The surface this antibody Fv covered was made of two helical stretches of the target, along with a strand and loop near its C-terminus. It offered a greasy patch of phenylalanine and leucine, bordered by charged side chains. The target was a bacterial protein containing a polymerase nucleotidyl transferase domain.

Target sequence: MKQTIINKLREFFTLQPVEKVWIFGSYSRGEESKESDIDILVRFDKSANVTLFKYISIVNALQSLLRKKIDLVEEGQLKDFAKDSAEQDKILIYERKA

Starting design: VH: QVQLQQSDAELVKPGASVKISCKASGYDLVYFSMHWVKQKPEQGLEWIGYILTAEGSIKYNEKFKGKATLTADKSSSTAYMQLNSLTSEDSAVYFCKMGGISYWGQGTTLTVSS VL: DIVMTQSQKFMSTSLGNRVSVTCKASQNIGNRLAWFQQKPGQSPKTLIYSASYRASGVPDRFTGSGSGTDFTLTINNVQSEDLAEYFCQQFKNYPWTFGGGTKLEIK

Modelled complex:
């Protein structure tokens, strides 16, 4: 997993209404290809009223920044079959301190 | 790769207005907040405000309300800051900065002189 | 407004030394602090965000630490290109505010 991608993600999420951000999937395991999506798991601030519009805005910004397809998933929204593998391979990359 | 190119230095008289531009290249301006910062020699840095076009949000430091007006043009990928009713206290270097990424414009020097 | 205080306006050091620049917030800002480097005639460059994360391309001899109200930028193995002014900035509450700066000089 490239440190430059992690650094760009961390800096971007600094200004977003999020508590924690993880990478999971092929990028967290070092198995990514050039065509691989970057799978990102996010916990939004409890007080944030994140609209679909804000969510899409975040995805579009990240795709512009990284020039890769982004799969942005909110914590608790993973499909059942993906939950165990994501929990095993997720890597915390950003955390806000209250 | 992102670059922020600001308009050239300005020398203006008191009472005039000026519009400083900040052109983003390498990505879509719409999805990132554009911040503006004032720096006077020996007085440090002051945050003026930001505009985030995708969310329709603009926020000003209360100190600069009425002084500064922030706008953006999606089609030219350019953000603007207009400063009104200029006085010598407005003489400074003004920077644009993209929020959430490590890019600053090169600065625009404004000199207000009689 | 949250006041950011850098109590040392000037610091002198020698090449290869370790130097620490401090910044104090007037109220708890969690980890919502950034550090910038500015050389004369240049725009600021982001070094550290969220108190401890290095910006892209910043050497690992720059480290940030602290949370709450007390923050430190540490420069290990000071190099000649590190001679600059260093500012902290809080981004917890609007308006965003900056410290007064610390100028690093080499003897």
């Amino acid at each position: 997993m490239k440190q430059t991608i992690i650094n760009k993600l961390r800096e971007f999420f600094t200004l977003q209404p999020v508590e924690k951000v993880w990478i999971f999937g092929s990028y967290s395991r070092g198995e990514e290809s050039k065509e691989s999506d970057i799978d990102i798991l996010v916990r939004f601030d409890k007080s944030a009223n994140v609209t679909l519009f804000k969510y899409i805005s975040i995805v579009n910004a990240l795709q512009s920044l990284l020039r890769k397809k982004i799969d942005l998933v909110e914590e608790g929204q993973l499909k059942d079959f993906a939950k165990d593998s994501a929990e095993q391979d997720k890597i915390l990359i950003y955390e806000r301190k209250a | 790769q992102v670059q922020l190119q600001q308009s050239d230095a300005e020398l203006v008289k008191p009472g005039a207005s000026v519009k400083i531009s900040c052109k983003a290249s390498g990505y879509d301006l719409v999805y990132f907040s554009m911040h503006w910062v004032k720096q006077k020699p020996e007085q440090g840095l002051e945050w003026i405000g930001y505009i985030l076009t995708a969310e329709g949000s603009i926020k000003y430091n209360e100190k600069f309300k009425g002084k500064a007006t922030l706008t953006a043009d999606k089609s030219s990928s350019t953000a603007y800051m207009q400063l009104n009713s200029l006085t010598s206290e407005d003489s400074a270097v003004y920077f644009c900065k993209m929020g959430g990424i490590s890019y600053w414009g090169q600065g625009t020097t404004l000199t207000v002189s009689s | 407004d949250i006041v950011m205080t850098q109590s040392q306006k000037f610091m002198s050091t020698s090449l290869g030394n370790r130097v620490s620049v401090t910044c104090k917030a007037s109220q708890n800002i969690g980890n919502r602090l950034a550090w910038f480097q500015q050389k004369p005639g240049q725009s600021p460059k982001t070094l550290i965000y969220s108190a401890s994360y290095r910006a892209s391309g910043v050497p690992d001899r720059f480290t940030g630490s602290g949370s709450g109200t007390d923050f430190t930028l540490t420069i290990n193995n000071v190099q000649s290109e590190d001679l600059a002014e260093y500012f902290c900035q809080q981004f917890k509450n609007y308006p965003w505010t900056f410290g007064g700066g610390t100028k690093l000089e080499i003897k």

HC and LC mark the binder's heavy and light chains, each numbered sequentially, and residues without a chain label belong to the target. Nothing was measured at the bench: every structure and outcome came from computation. Each mutant was built on the best design so far and compared with it.

LC Y49K came out far behind the starting design in the prediction. LC Tyr49, a framework residue, had rested against Arg10 and Glu11 and hydrogen-bonded to the backbone of Asn7 and Glu11. With lysine, the binder could not be placed reliably. A charge to complement Glu11 was apparently no substitute for the ring.

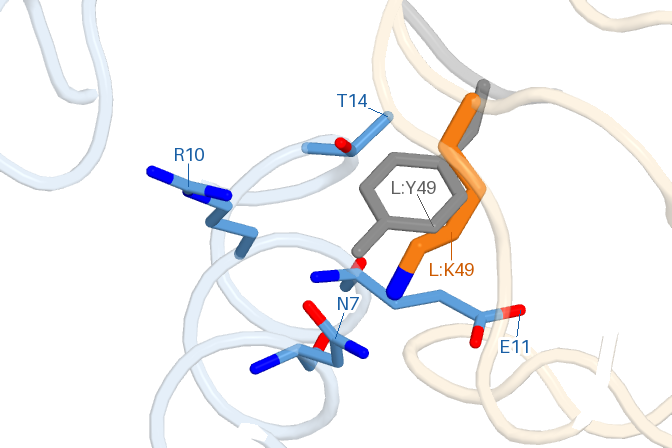
LC Y49K, overlaid on the earlier pose near Asn7, Arg10, Glu11 and Thr14, with the old side chain gray, the new one orange and target residues blue. Dashes in these pictures mark polar contacts in a single prediction; the text goes by what most predictions agree on, which may be fewer bonds.

LC Y53R also fell far behind. In CDR-L2, LC Tyr53 had lain against Arg10 and Tyr94 and hydrogen-bonded to the Glu95 backbone. The mutant had no dependable binding position, perhaps because it traded a flat ring for a positive charge beside Arg10.

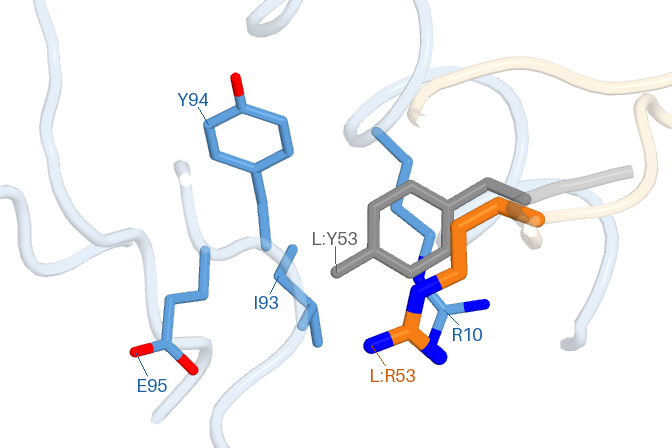
LC Y53R, overlaid on the earlier pose near Arg10, Ile93, Tyr94 and Glu95.

HC D28N came out about level. Aspartate and asparagine both just grazed Ser64, so the charge at this CDR-H1 position seemed to matter little.

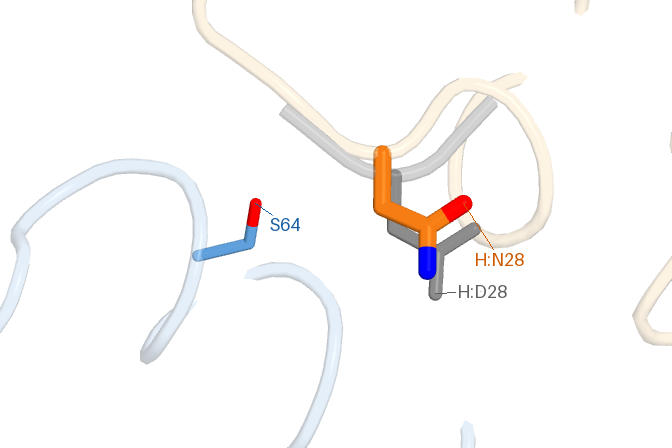
HC D28N beside Ser64.

With HC G26A, the prediction again hardly moved. The glycine backbone had hydrogen-bonded to Arg67, whereas alanine only brushed it, which suggested that this CDR-H1 bond was dispensable.

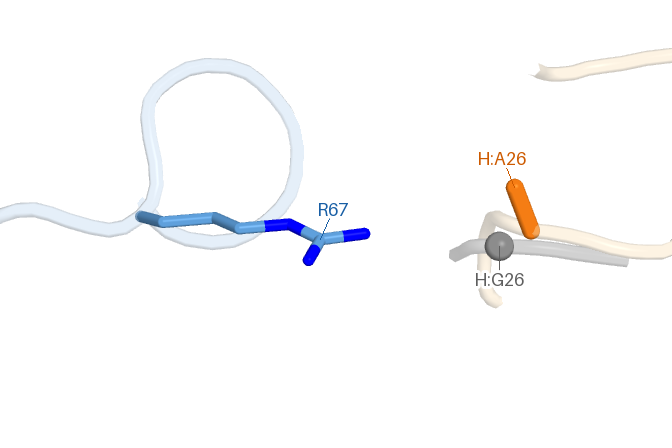
HC G26A beside Arg67.

HC G100S finished roughly even. This CDR-H3 position gave up a backbone-to-backbone hydrogen bond with Phe12 and settled against Leu15, possibly a fair exchange. The starting design stayed in place.

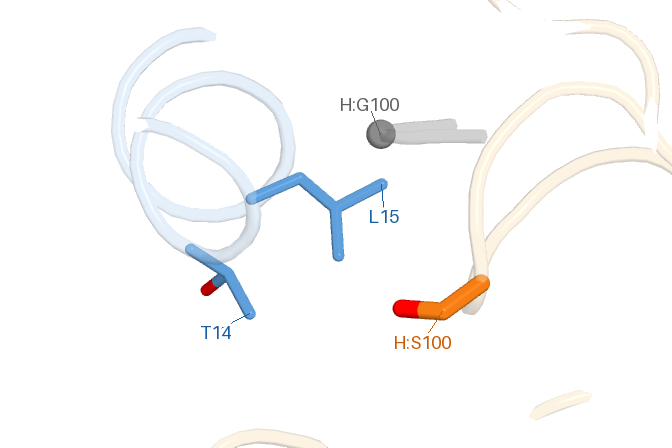
HC G100S near Thr14 and Leu15, with the old binder overlaid on the new pose.

Together, HC I101A, LC N31D and LC F91N came out ahead in the prediction. In CDR-H3, HC Ile101 had leaned on Leu65, while alanine only skimmed Glu11. In CDR-L3, LC Phe91 had covered Thr14 and Leu15, while asparagine just reached Leu15. In CDR-L1, LC Asp31 kept the asparagine's contact and backbone hydrogen bond with Lys97, but not its contacts with Glu95 and Arg96. Nearby, LC Tyr49 gained contact with Thr14, and LC Ser50 lost its hydrogen bond to it.

An acid plausibly suited the basic Arg96 and Lys97 loop, but no mutation could be credited alone. All three were carried forward.

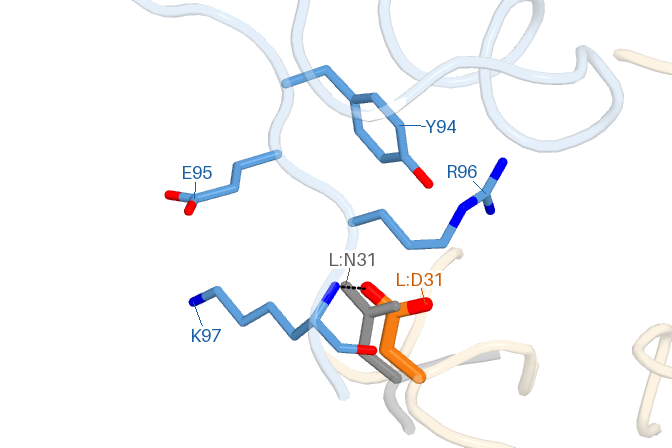
LC N31D beside Tyr94, Glu95, Arg96 and Lys97.

The combination of HC Y27L, LC G30N and LC Y53T landed far behind, with no trustworthy placement. HC Tyr27 had only grazed Ser64, and LC Gly30 had only grazed Lys97 and Ala98. Removing the LC Tyr53 ring from Arg10 and Tyr94 was the likeliest cause, though it was not isolated.

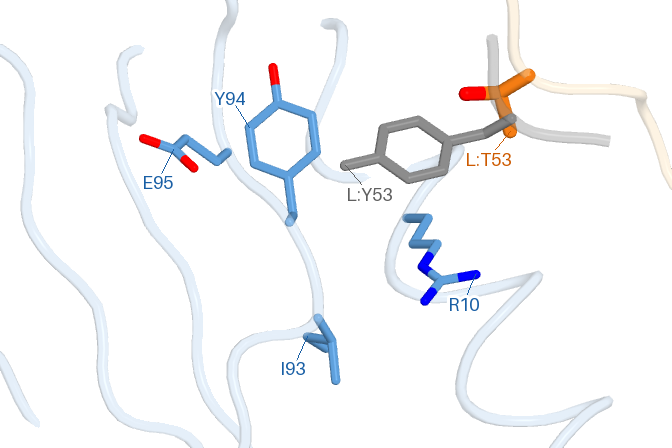
LC Y53T near Arg10, Ile93, Tyr94 and Glu95.

LC Y49Q trailed the best design so far by a wide margin. The tyrosine had spanned Arg10, Glu11 and Thr14 and bonded to the Asn7 backbone, and with glutamine the complex became uncertain. Glutamine can hydrogen-bond too, so the ring's broad face was probably what was missed.

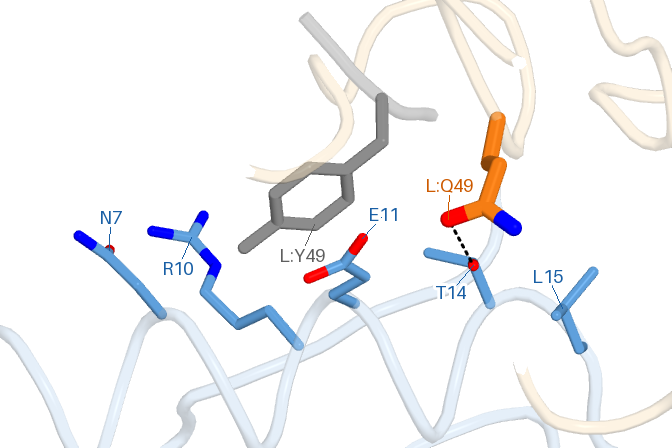
LC Y49Q near Asn7, Arg10, Glu11, Thr14 and Leu15.

HC L52F came out far ahead and was kept. In CDR-H2, the leucine had made no consistent contact, and phenylalanine only brushed Ser57. Around it, HC Tyr31 gained contact with Ser57 and a hydrogen bond to Asn60, while HC Glu55 lost its packing against Lys54 and its hydrogen bond to Ser57. The ring may have repositioned its neighbors, but its own light touch did not explain so large a gain.

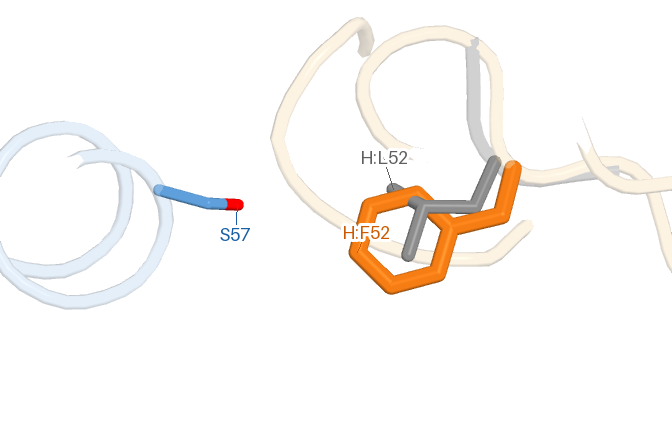
HC L52F beside Ser57.

HC Y103F put the design far behind in the prediction. The CDR-H3 tyrosine had grazed Lys8, and phenylalanine grazed Leu65 instead. HC Tyr31 lost its hold on Ser57 and Asn60, and LC Ser56 lost a hydrogen bond to Asn7. Removing just a hydroxyl disturbed both chains' contacts, so it may have helped set the binder's angle.

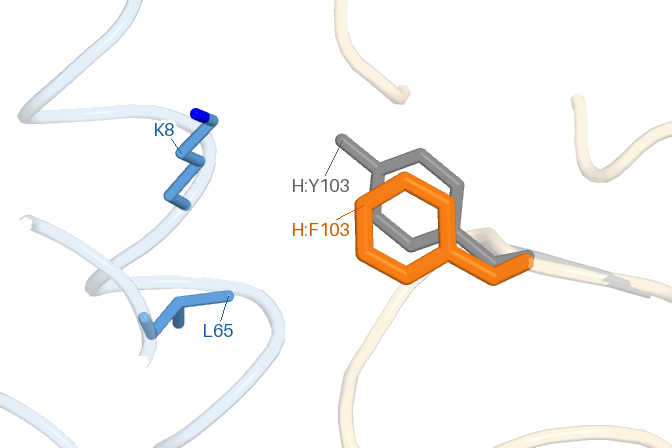
HC Y103F near Lys8 and Leu65.

HC Y27F, LC Y49K and LC Y53V, made together, came out far behind and gave no reliable complex. HC Tyr27 had only skimmed Ser64 and Leu65, whereas the two light-chain tyrosines had flanked Arg10 and reached Glu11, Thr14 and Tyr94. Their loss was the probable cause, since LC Y49K had already been damaging alone.

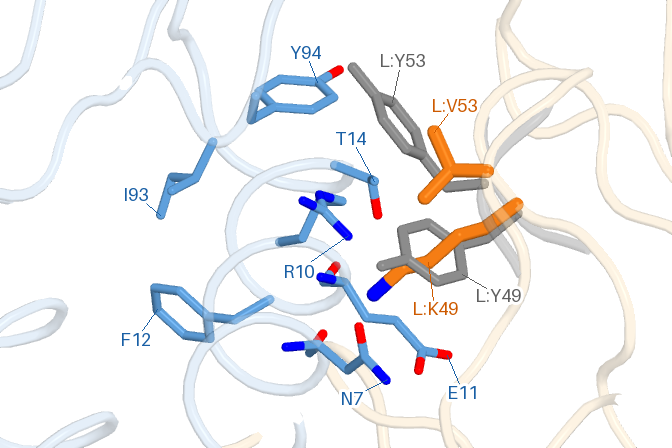
LC Y49K and LC Y53V, overlaid on the earlier pose near Asn7, Arg10, Glu11, Phe12, Thr14, Ile93 and Tyr94.

For LC Y49W, the prediction dropped far behind. Tryptophan still lay against Glu11 and Thr14, but lost the contact with Arg10 and the hydrogen bond to Asn7. HC Tyr31 let go of Ser57 and Asn60, and LC Ser56 lost its Asn7 bond, although HC Glu55 regained contact with Lys54. Being aromatic was evidently not enough, and the site seemed to favor tyrosine's particular shape.

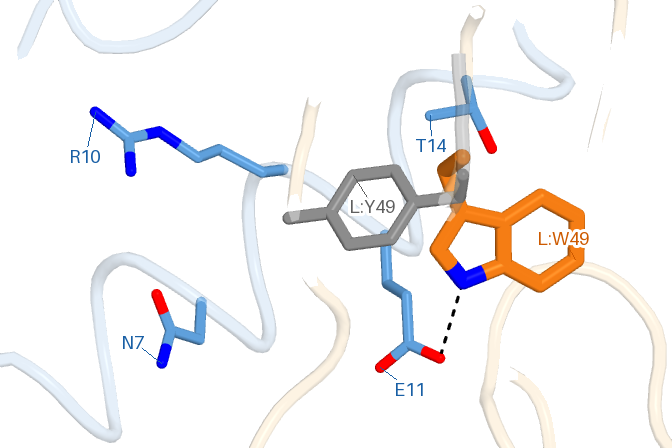
LC Y49W near Asn7, Arg10, Glu11 and Thr14.

LC Y53R, now on the improved design, again came out far behind. With the ring gone from Arg10 and Tyr94, the binder once more lacked a dependable position. The gains elsewhere had not compensated.

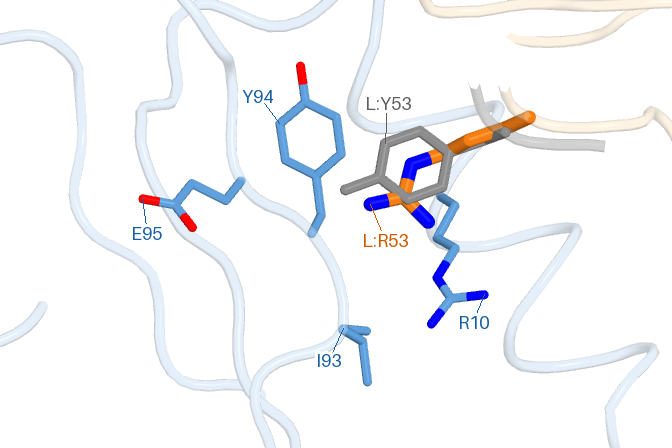
LC Y53R near Arg10, Ile93, Tyr94 and Glu95.

HC A101V finished far behind in the prediction. Alanine had grazed Glu11, and valine grazed Leu65 as well. HC Glu55 gained a hydrogen bond to Ser57, but HC Asp28 lost its backbone bond to Ser64, and HC Tyr31 lost its contacts with Ser57 and Asn60. The branched side chain may have shifted the heavy chain, which would fit the earlier gain when isoleucine was removed, though other mutations accompanied that change.

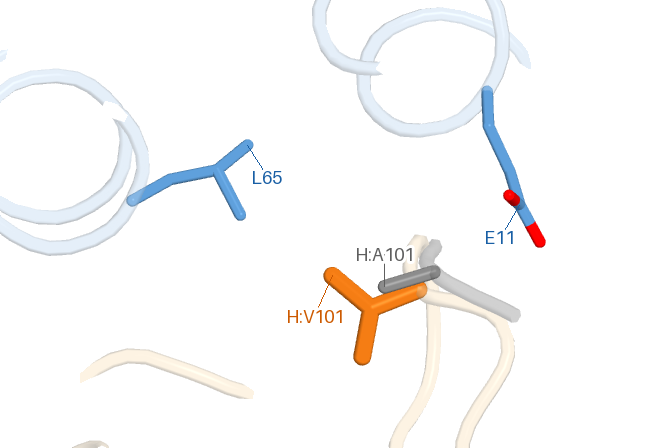
HC A101V near Glu11 and Leu65.

HC G100M came out ahead and was carried forward. In place of glycine's backbone bond to Phe12, methionine nestled against Glu11, Phe12 and Leu65. HC Ala101 now sat against Glu11 with a backbone-to-backbone hydrogen bond, and HC Glu55 bonded to Ser57. A long, flexible, nonpolar side chain probably filled space that serine had been too short to reach.

LC Tyr49 lost its bond to Asn7, and HC Tyr31 lost its Ser57 contact and Asn60 bond. Those interactions were therefore not essential, and their loss could not fully explain the earlier setbacks.

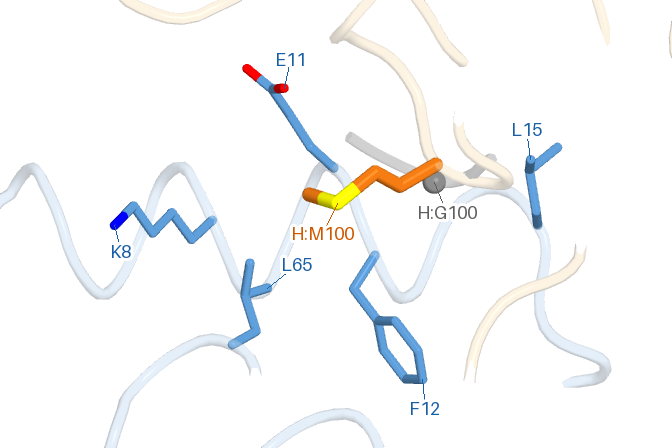
HC G100M among Lys8, Glu11, Phe12, Leu15 and Leu65.

Combining HC Y31W, LC Y49G and LC Y53K left the mutant far behind, with no reliable placement. HC Tyr31 had rested on Asn60 and Ala61, but the effect of enlarging it could not be separated from the rest. Stripping both light-chain rings from around Arg10 was probably enough.

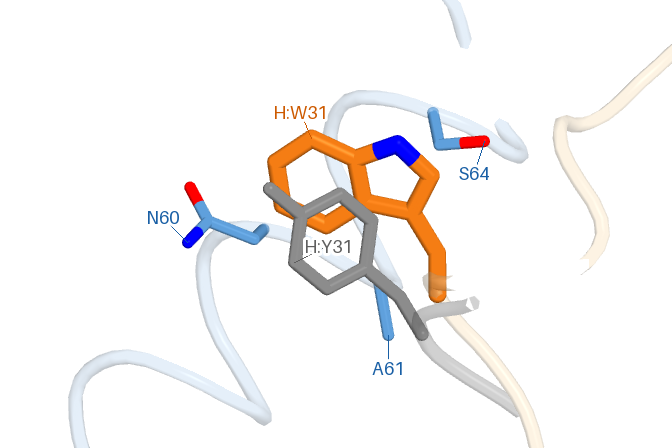
HC Y31W, overlaid on the earlier pose near Asn60, Ala61 and Ser64.

The best design overall carried HC L52F, HC G100M, HC I101A, LC N31D and LC F91N. It came out far ahead of the start, with a confidently predicted interface.

Final design: VH: QVQLQQSDAELVKPGASVKISCKASGYDLVYFSMHWVKQKPEQGLEWIGYIFTAEGSIKYNEKFKGKATLTADKSSSTAYMQLNSLTSEDSAVYFCKMGMASYWGQGTTLTVSS VL: DIVMTQSQKFMSTSLGNRVSVTCKASQNIGDRLAWFQQKPGQSPKTLIYSASYRASGVPDRFTGSGSGTDFTLTINNVQSEDLAEYFCQQNKNYPWTFGGGTKLEIK

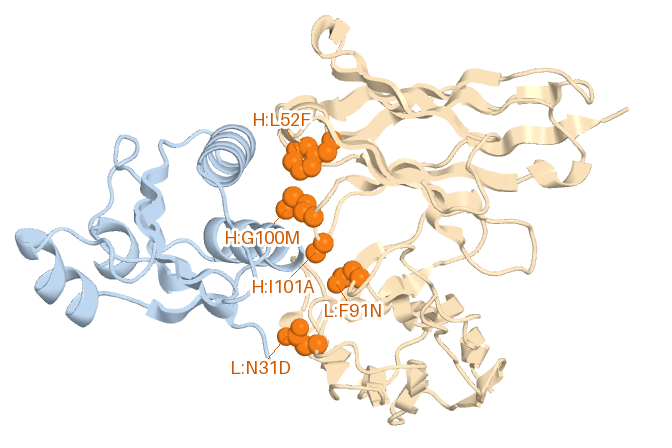
The final complex, with the target pale blue, the binder pale orange and the side chains that differ from the start as orange spheres.

What this target wanted, according to the predictions, was first a pair of tyrosines: LC Tyr49 across Arg10, Glu11 and Thr14, and LC Tyr53 against Arg10 and Tyr94. Its greasy patch favored nonpolar cover, with HC Met100 and HC Phe32 on Phe12 and Leu65, and LC Trp96 on Leu15. Glu11 took hydrogen bonds from HC Ser102 and the backbone of a small HC Ala101. Acids met the basic rim, with modelled salt bridges from LC Asp31 to Arg96 and from HC Glu55 to Lys54, although neither was tested alone.

The predictions also favored HC Phe52 and HC Tyr103, despite their light contacts. They argued against replacing either light-chain tyrosine, putting a branched side chain at HC position 101, or removing the hydroxyl at HC position 103.